# A minibinder against deoxyuridine 5'-triphosphate nucleotidohydrolase

Target sequence: MFHVKYVSVHENAKAPHCASTGAAGHDLYSVEQVDILPGQRALISTGIKMQIPSGYFGNIRDRSGLAWKHGLHTLAGVIDSDYTGVVKVVLMNLSDTPYTVSVGERIAQIIFQQCEATTFVQVTDLDDTLRNAGGFGSTGST

Starting binder, 78 residues: MSVDEEIRAALRRIREIYLRERSDEIRLRINGREGILPFKDIPSEEALDARLDRLFEQLREYPRRRPGEPIELEVEPA

Here is the predicted structure of the unmutated complex.
């Protein structure tokens, strides 16, 4: 069972909420009213601090309704397991109309994923593969 | 009139619409593209002014095709 401890640090904060049994993400709520004009972005507080278990990260993603109806798209979004500051959401307005985020509005979702501790080893060449430098479906045929 | 002066004039008009006409919504048109800004439930004049200050900064940074291109602003009660 995966548990994420959280602390509310704002009177308007709401606990992350899973919308349905099959949902991958938990809704994140705004504690503030924020205007986002076309082509602009905003940094929006959730009023929540999280303790994400080691070996995982939080991945903040769009809510489909906001993306489709209002052109709002999340930027950034990786919340590392050693980050215990207030979780904030960066929203970009890709539409041509203003959008106002309301206090208590669901502005994004967070998905928790495993990640590997990784080291990079520099080499002078790479081994051959079936794909090699062919990317973009080069090993798949029509 | 400078870009900053044009923005301030639009924001003063928004303030007048809210305070005098008590409209819950304001129509803001930026370069011919229109949106509705809700102005319901603003708890104080200080909160109103803070919101207008943030709008000022966004309008100053509004994306333009070329640096220095003017911005057309129209403000009406919704």

The site on the target combines a strand bearing Asp35 and Leu37, the neighbouring Gln33, Pro38 and Gln40, and a second stretch holding Asp96, Pro98 and Thr100. The binder meets it with its second helix and first two strands. All structures and binding effects here are computed, not measured. Each step modifies the template, the best design so far, and is compared with it.

## 1. p.Ile14Met, p.Asp24Ala, p.Glu61Ser

Following these replacements, the binder is predicted to bind much more strongly. Neither position 14 nor 24 touches the target steadily, before or after. On the second helix, Glu61 hydrogen-bonds to target Gln40 through its backbone, and Ser61 bonds through its side chain. Binder Lys40 gains a backbone hydrogen bond to target Gln33, while binder Ile30 leaves target Leu37. A short hydroxyl may suit the glutamine's amide, though no replacement is isolated. All three enter the template.

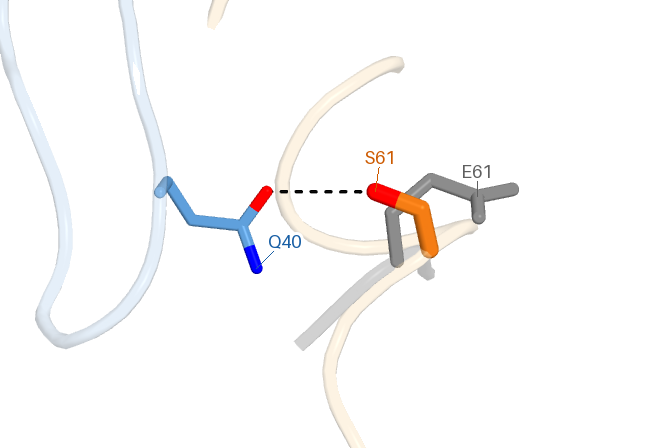
p.Glu61Ser beside target Gln40, with the old side chain gray, the new one orange and target residues blue. Only one of the repeated predictions is pictured each time, with dashes for its possible hydrogen bonds; the text follows the consensus of the predictions, so the two can differ.

## 2. p.Leu37Phe, p.Lys40Leu, p.Leu55Met

On this prediction, these replacements would make binding much weaker. In the template, binder Leu37 on the second strand rests on target Pro98, loop residue Lys40 bonds to target Gln33, and helical Leu55 covers target Asp35 and Leu37. The variant cannot be placed reliably, so its contacts are unknown. Both leucine sites remain hydrophobic, suggesting that shape may matter. The template stays.

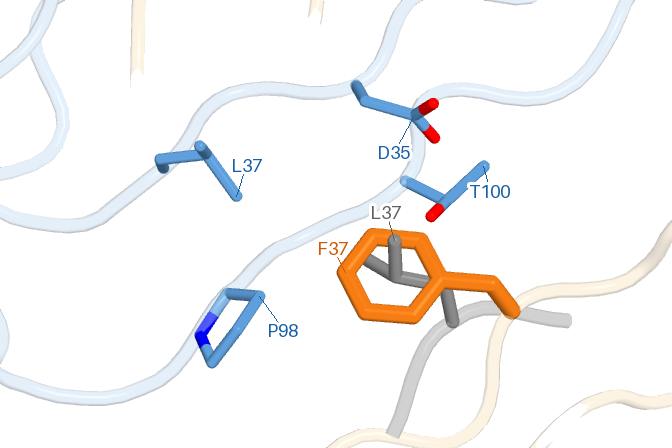
p.Leu37Phe near target Asp35, Leu37, Pro98 and Thr100.

## 3. p.Pro38Thr, p.Arg51Ser, p.Gln58Lys

If these replacements are made, predicted binding is far poorer, with no dependable binding mode. Binder Pro38 normally lies against target Thr100, and Arg51 hydrogen-bonds to target Gln33 and forms a salt bridge with Asp35. Binder Gln58 bonds to the backbone of target Asp35 and Leu37. Its amide can both donate and accept hydrogen bonds, whereas lysine only donates, which may contribute. None is kept.

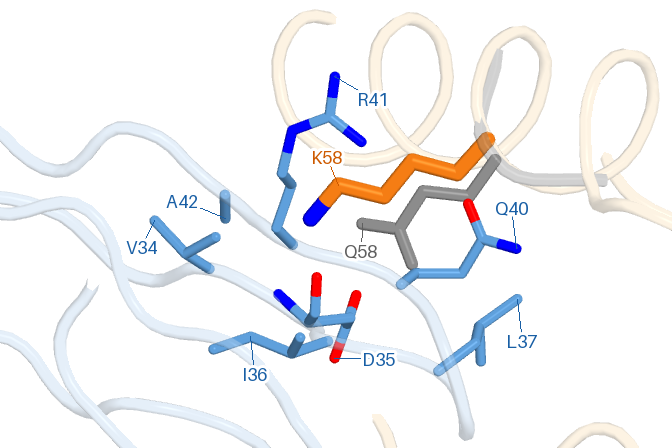
p.Gln58Lys, overlaid on the template's pose, beside target Asp35, Leu37 and Gln40.

## 4. p.Arg51Val, p.Leu55Met

With this pair, computed binding comes out much weaker than for the template, and the docking is uncertain. Valine cannot reproduce Arg51's polar bonds to target Gln33 and Asp35, and its branched side chain is less suited to a helix. Methionine again alters the cover over target Asp35 and Leu37. Either could be responsible, and both are dropped.

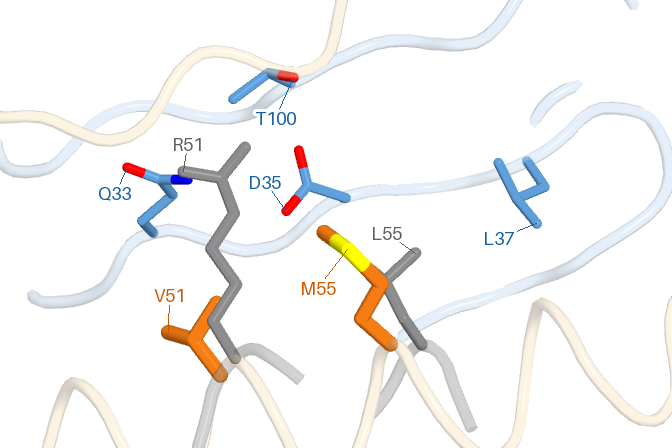
p.Arg51Val and p.Leu55Met near target Gln33, Asp35 and Leu37.

## 5. p.Leu28Tyr, p.Leu55Arg

With these installed, the design is expected to prove a far inferior binder. Binder Leu28, on the first strand, only grazes target Leu37, while Leu55 lies directly against it. Arginine might in principle pair with target Asp35, but it also brings charge to a hydrophobic contact, and tyrosine needs extra room. No convincing complex emerges, and the template is unchanged.

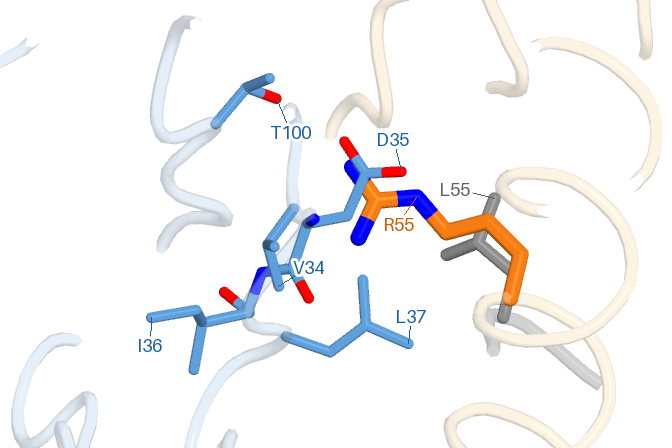
p.Leu55Arg, overlaid on the template's pose, near target Asp35, Leu37 and Thr100.

## 6. p.Leu28Asp, p.Gln58His

Following these replacements, the modelled binder binds much more weakly and has no settled position. Aspartate puts a charge where binder Leu28 borders target Leu37. Histidine can hydrogen-bond, but its rigid ring may not reach the backbone of target Asp35 and Leu37 as binder Gln58 does. Neither is retained.

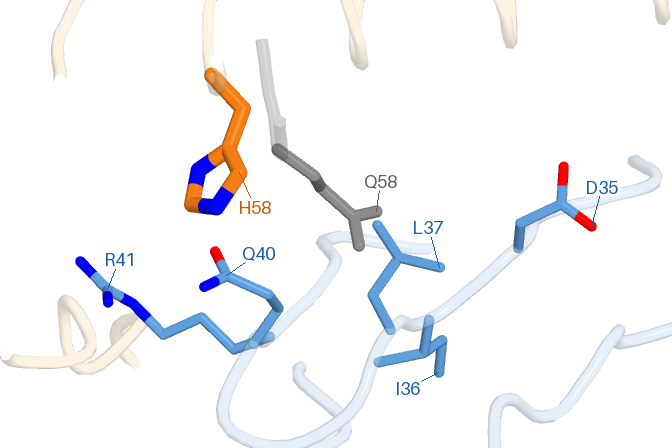
p.Gln58His, overlaid on the template's pose, beside target Asp35, Leu37 and Gln40.

## 7. p.Arg33Tyr, p.Pro38Arg, p.Arg51Lys

On this prediction, the three would make binding much weaker. Tyrosine cannot form binder Arg33's salt bridge with target Asp96, and a long, charged arginine replaces the compact proline against target Thr100. Lysine preserves the charge at binder position 51, facing target Asp35, but that does not rescue the combination. The arrangement of the complex is unresolved, and the template stands.

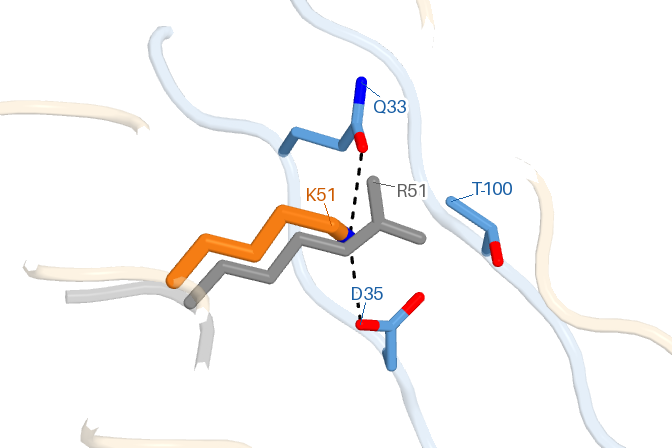
p.Arg51Lys near target Gln33, Asp35 and Thr100.

## 8. p.Gln58Arg, p.Leu59Lys

If this pair is introduced, binding is likely to be far poorer, and the model finds no trustworthy fit. Binder Gln58 and Leu59 both lie against target Leu37. Two positive charges beside that nonpolar side chain would probably be costly to bury, and arginine may also disturb the glutamine's bonds to the target backbone. Both are discarded.

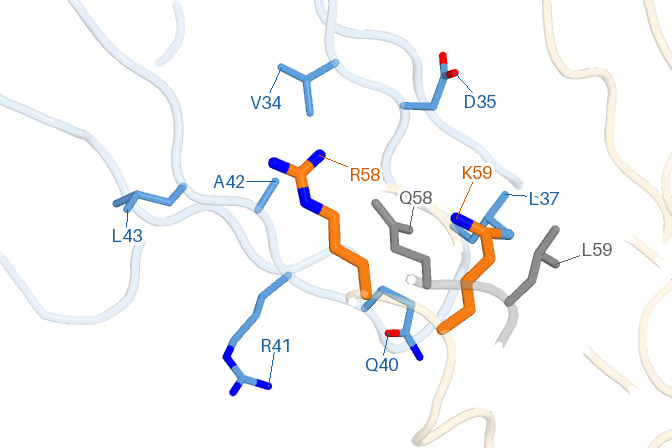
p.Gln58Arg and p.Leu59Lys near target Asp35, Leu37 and Gln40.

## 9. p.Leu28Lys, p.Lys40Glu, p.Tyr62Phe

With these, predicted binding comes out much weaker than for the template. Phenylalanine keeps the ring that binder Tyr62 sets against target Leu37, losing only the hydroxyl. The others add charge at binder position 28, near the same leucine, and reverse it at position 40, whose backbone bonds to target Gln33. With no reliable structure, the cause cannot be assigned. The template stays.

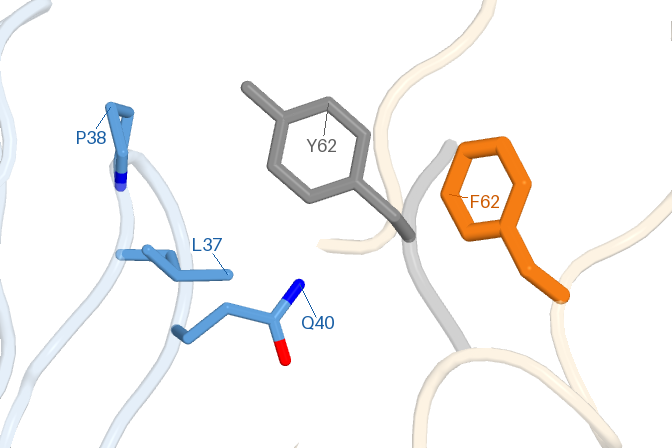
p.Tyr62Phe, overlaid on the template's pose, beside target Leu37, Pro38 and Gln40.

## 10. p.Ile42Val, p.Tyr62Lys

With these installed, the design is predicted to be an inferior binder. Shortening binder Ile42, in a loop, removes its faint touch on target Gln33. Lys62 hydrogen-bonds to the backbone of target Pro38 but gives up tyrosine's contact with target Leu37. Binder Gln58 gains a backbone bond to target Gln40, while binder Lys40 loses its bond to target Gln33 and Arg51 its close packing there. The new polar bonds apparently do not repay the losses, and neither replacement is kept.

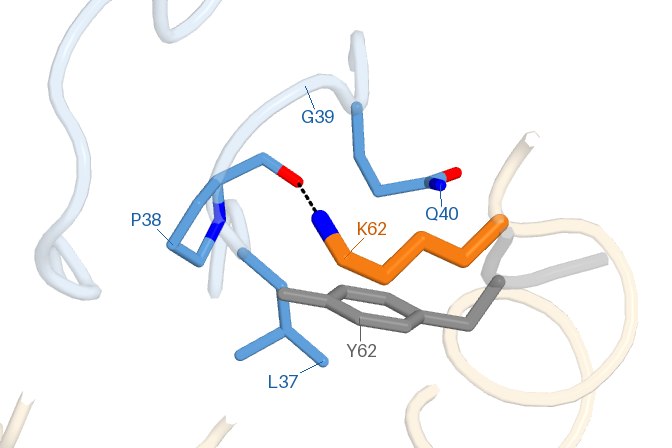
p.Tyr62Lys beside target Leu37, Pro38 and Gln40.

## 11. p.Arg51Ala, p.Glu76Ser

Following this pair, the binder is predicted to bind more strongly. Ala51 still sits against target Gln33 but lacks arginine's hydrogen bond to it and salt bridge with Asp35. Position 76, on the third strand, has no steady target contact either way. Binder Ile42, Pro43 and Arg54 now meet target Gln33, Val103 and Glu32, respectively, while binder Lys40 loses its backbone bond.

A small, helix-favoring residue may let this edge settle closer. The salt bridge is evidently dispensable here, so the earlier serine, valine and lysine variants may have suffered from their shapes or their companion replacements. Both changes enter the template.

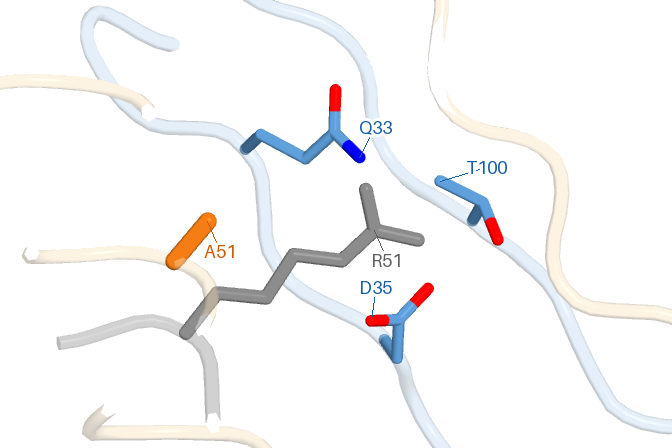
p.Arg51Ala near target Gln33, Asp35 and Thr100.

## 12. p.Leu28Val, p.Ile30Leu, p.Leu37Met

On this prediction, these would make binding much weaker, leaving the binder's placement in doubt. Binder Leu37 now lies on target Asp35 and Pro98, Leu28 skims target Leu37, and Ile30 has no steady contact. All three replacements are conservative, and the contacts do not explain so large a drop. The strands may depend on exact side-chain shapes. None is carried forward.

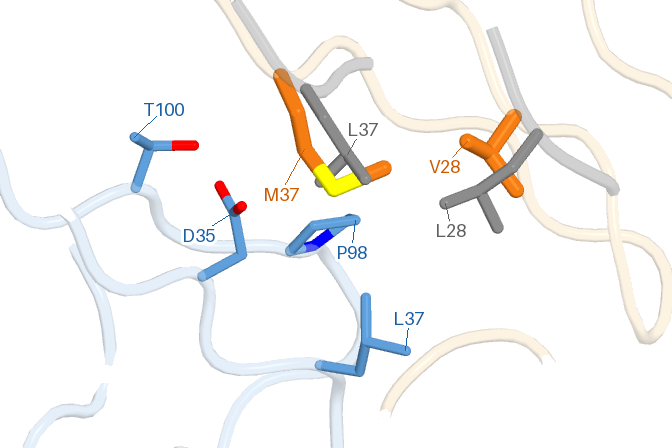
p.Leu37Met and p.Leu28Val near target Asp35, Leu37 and Pro98.

## 13. p.Leu28Phe, p.Ile36Met, p.Ile42Ala

If these are made, binding is expected to be far poorer, with no well-defined complex. Binder Leu28 and Ile36 lightly touch target Leu37 and Pro98, respectively, and a larger or longer side chain need not fit either spot. Alanine also removes most of the bulk that binder Ile42 presents to target Gln33. The template is unchanged.

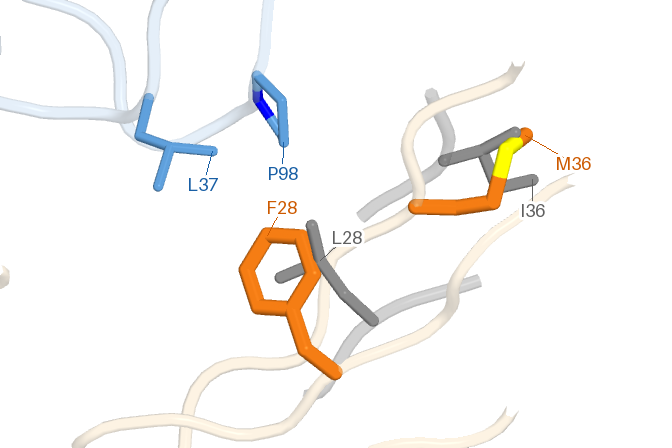
p.Leu28Phe and p.Ile36Met near target Leu37 and Pro98.

## 14. p.Arg33Lys, p.Leu37Tyr, p.Ala51Gln

With these, modelled binding comes out much weaker than for the template, and no reliable orientation appears. Binder Arg33 is only marginally in contact with target Asp96 here, and lysine keeps its charge. Glutamine may crowd target Gln33 where alanine fits. Tyrosine, like phenylalanine and methionine before it, may match target Asp35 and Pro98 less well than binder Leu37 does. All are dropped.

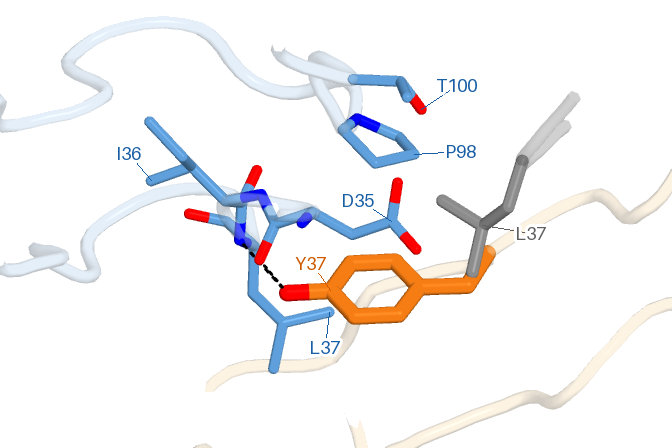
p.Leu37Tyr near target Asp35, Leu37, Pro98 and Thr100.

## 15. p.Tyr62Leu, p.Pro63Ala

With this pair installed, the design is predicted to prove a far inferior binder, without a credible docked position. Binder Tyr62 at this point spans target Leu37 and Gln40 and hydrogen-bonds to the backbone of target Pro38. Leucine has neither its broad ring nor its hydroxyl. Binder Pro63 only brushes target Gln40, so the tyrosine seems the likelier loss. The template stays.

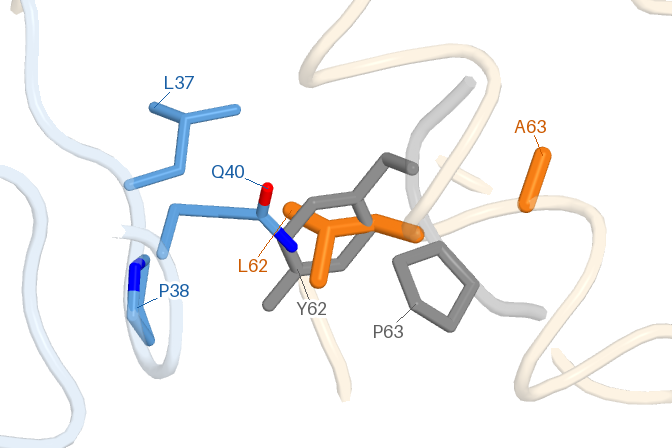
p.Tyr62Leu and p.Pro63Ala, overlaid on the template's pose, near target Leu37, Pro38 and Gln40.

## 16. p.Pro63Ala, p.Ile71Leu

Following these replacements, computed binding is stronger. Ala63 loses proline's slight touch on target Gln40, and loop position 71 has no steady target contact before or after. Binder Ile30 now rests on target Pro38 and Pro98. Binder Gln58 trades its bond to the backbone of target Asp35 for packing against that residue, and Tyr62 loses its bond to target Pro38 and its packing against Gln40. The benefit seems indirect, perhaps a reseating of the binder, and it points to p.Tyr62Leu as the problem in step 15. Both enter the template.

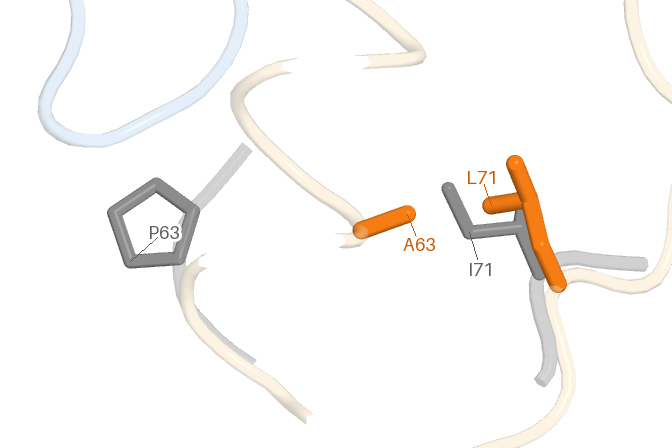
p.Pro63Ala and p.Ile71Leu, with the old binder overlaid on the new pose and no target residue close enough to draw.

## 17. p.Ile30Lys, p.Asn31Ile

On this prediction, the pair would make binding much weaker. Lys30 abandons isoleucine's contact with target Pro38 and Pro98. Ile31, in the adjoining loop, takes over those prolines but lacks asparagine's hydrogen bond to the backbone of target Asp96. Binder Glu34 gains contact with target Thr97, yet the salt bridge from binder Arg33 to target Asp96 disappears, and binder Ile42 and Ala51 leave target Gln33. Moving the hydrophobic residue along by one appears to shift the wider interface. Neither is kept.

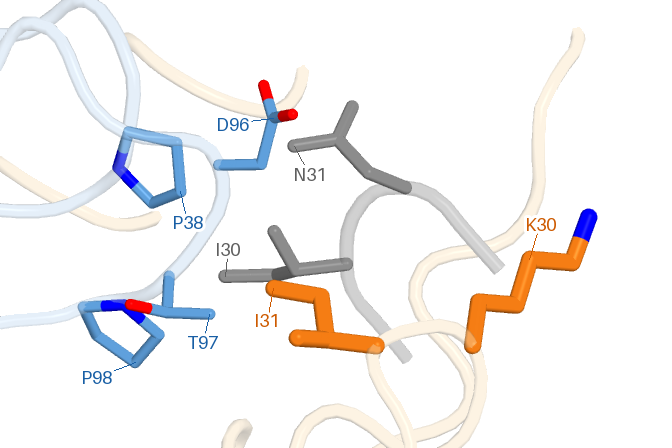
p.Asn31Ile and p.Ile30Lys, with the old binder overlaid on the new pose, near target Pro38, Asp96, Thr97 and Pro98.

## 18. p.Phe39Leu, p.Tyr62Leu

If these are made, predicted binding is far poorer and the binding mode is uncertain. Binder Phe39, on the second strand, just reaches target Gln33 and Asp35. Tyr62 lies against target Leu37, and its backbone bonds to target Gln40. Leucine could keep a backbone bond, so lost aromatic bulk at either position is the more plausible cause. The template stands.

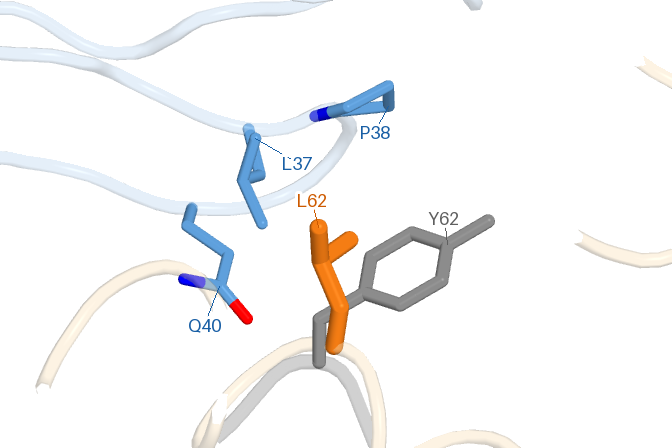
p.Tyr62Leu, overlaid on the template's pose, beside target Leu37, Pro38 and Gln40.

## The resulting design

The best design is the template from step 16, carrying p.Ile14Met, p.Asp24Ala, p.Arg51Ala, p.Glu61Ser, p.Pro63Ala, p.Ile71Leu and p.Glu76Ser. It is predicted to bind much more strongly than the starting design, with a confidently modelled interface.

Final sequence: MSVDEEIRAALRRMREIYLRERSAEIRLRINGREGILPFKDIPSEEALDAALDRLFEQLRSYARRRPGEPLELEVSPA

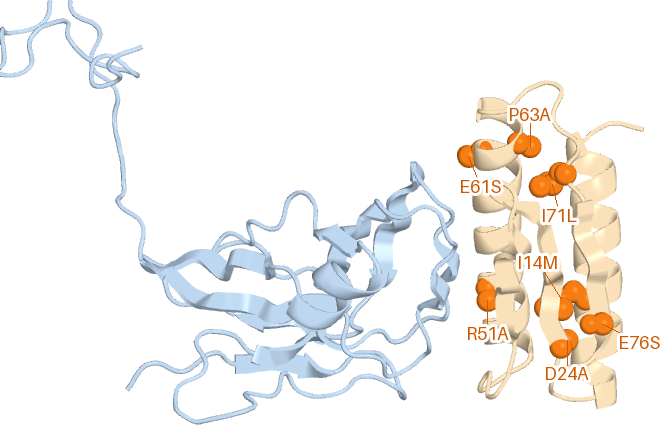
The final complex, with the target pale blue, the binder pale orange and side chains that differ from the start as orange spheres.

## What the target wants

The predictions favor a nonpolar surround for target Leu37, supplied by binder Leu37, Leu59 and Tyr62, with Leu55 over the adjacent target Asp35. At the centre they favor binder Gln58, which lies along target Asp35 to Leu37 and hydrogen-bonds to Gln40 and the backbone of Leu37 and Arg41.

On one flank, hydrophobic binder Ile30 covers target Pro38 and Pro98, while Asn31 and Arg33 hold target Asp96 by a hydrogen bond and a salt bridge. On the other, small Ala51, Ile42 and the backbone of binder Pro38 meet target Gln33, and binder Arg54 pairs with target Glu32. Near target Gln40, the favored design has a short, polar Ser61.

Because replacements always come in groups, the cautions for single positions are inferences. The predictions argue against adding charge around target Leu37 or the two prolines, replacing binder Gln58 or Tyr62, and reshaping binder Leu28, Leu37 or Leu55, even with another hydrophobic residue. They favor leaving this centre intact and making modest changes around its edges.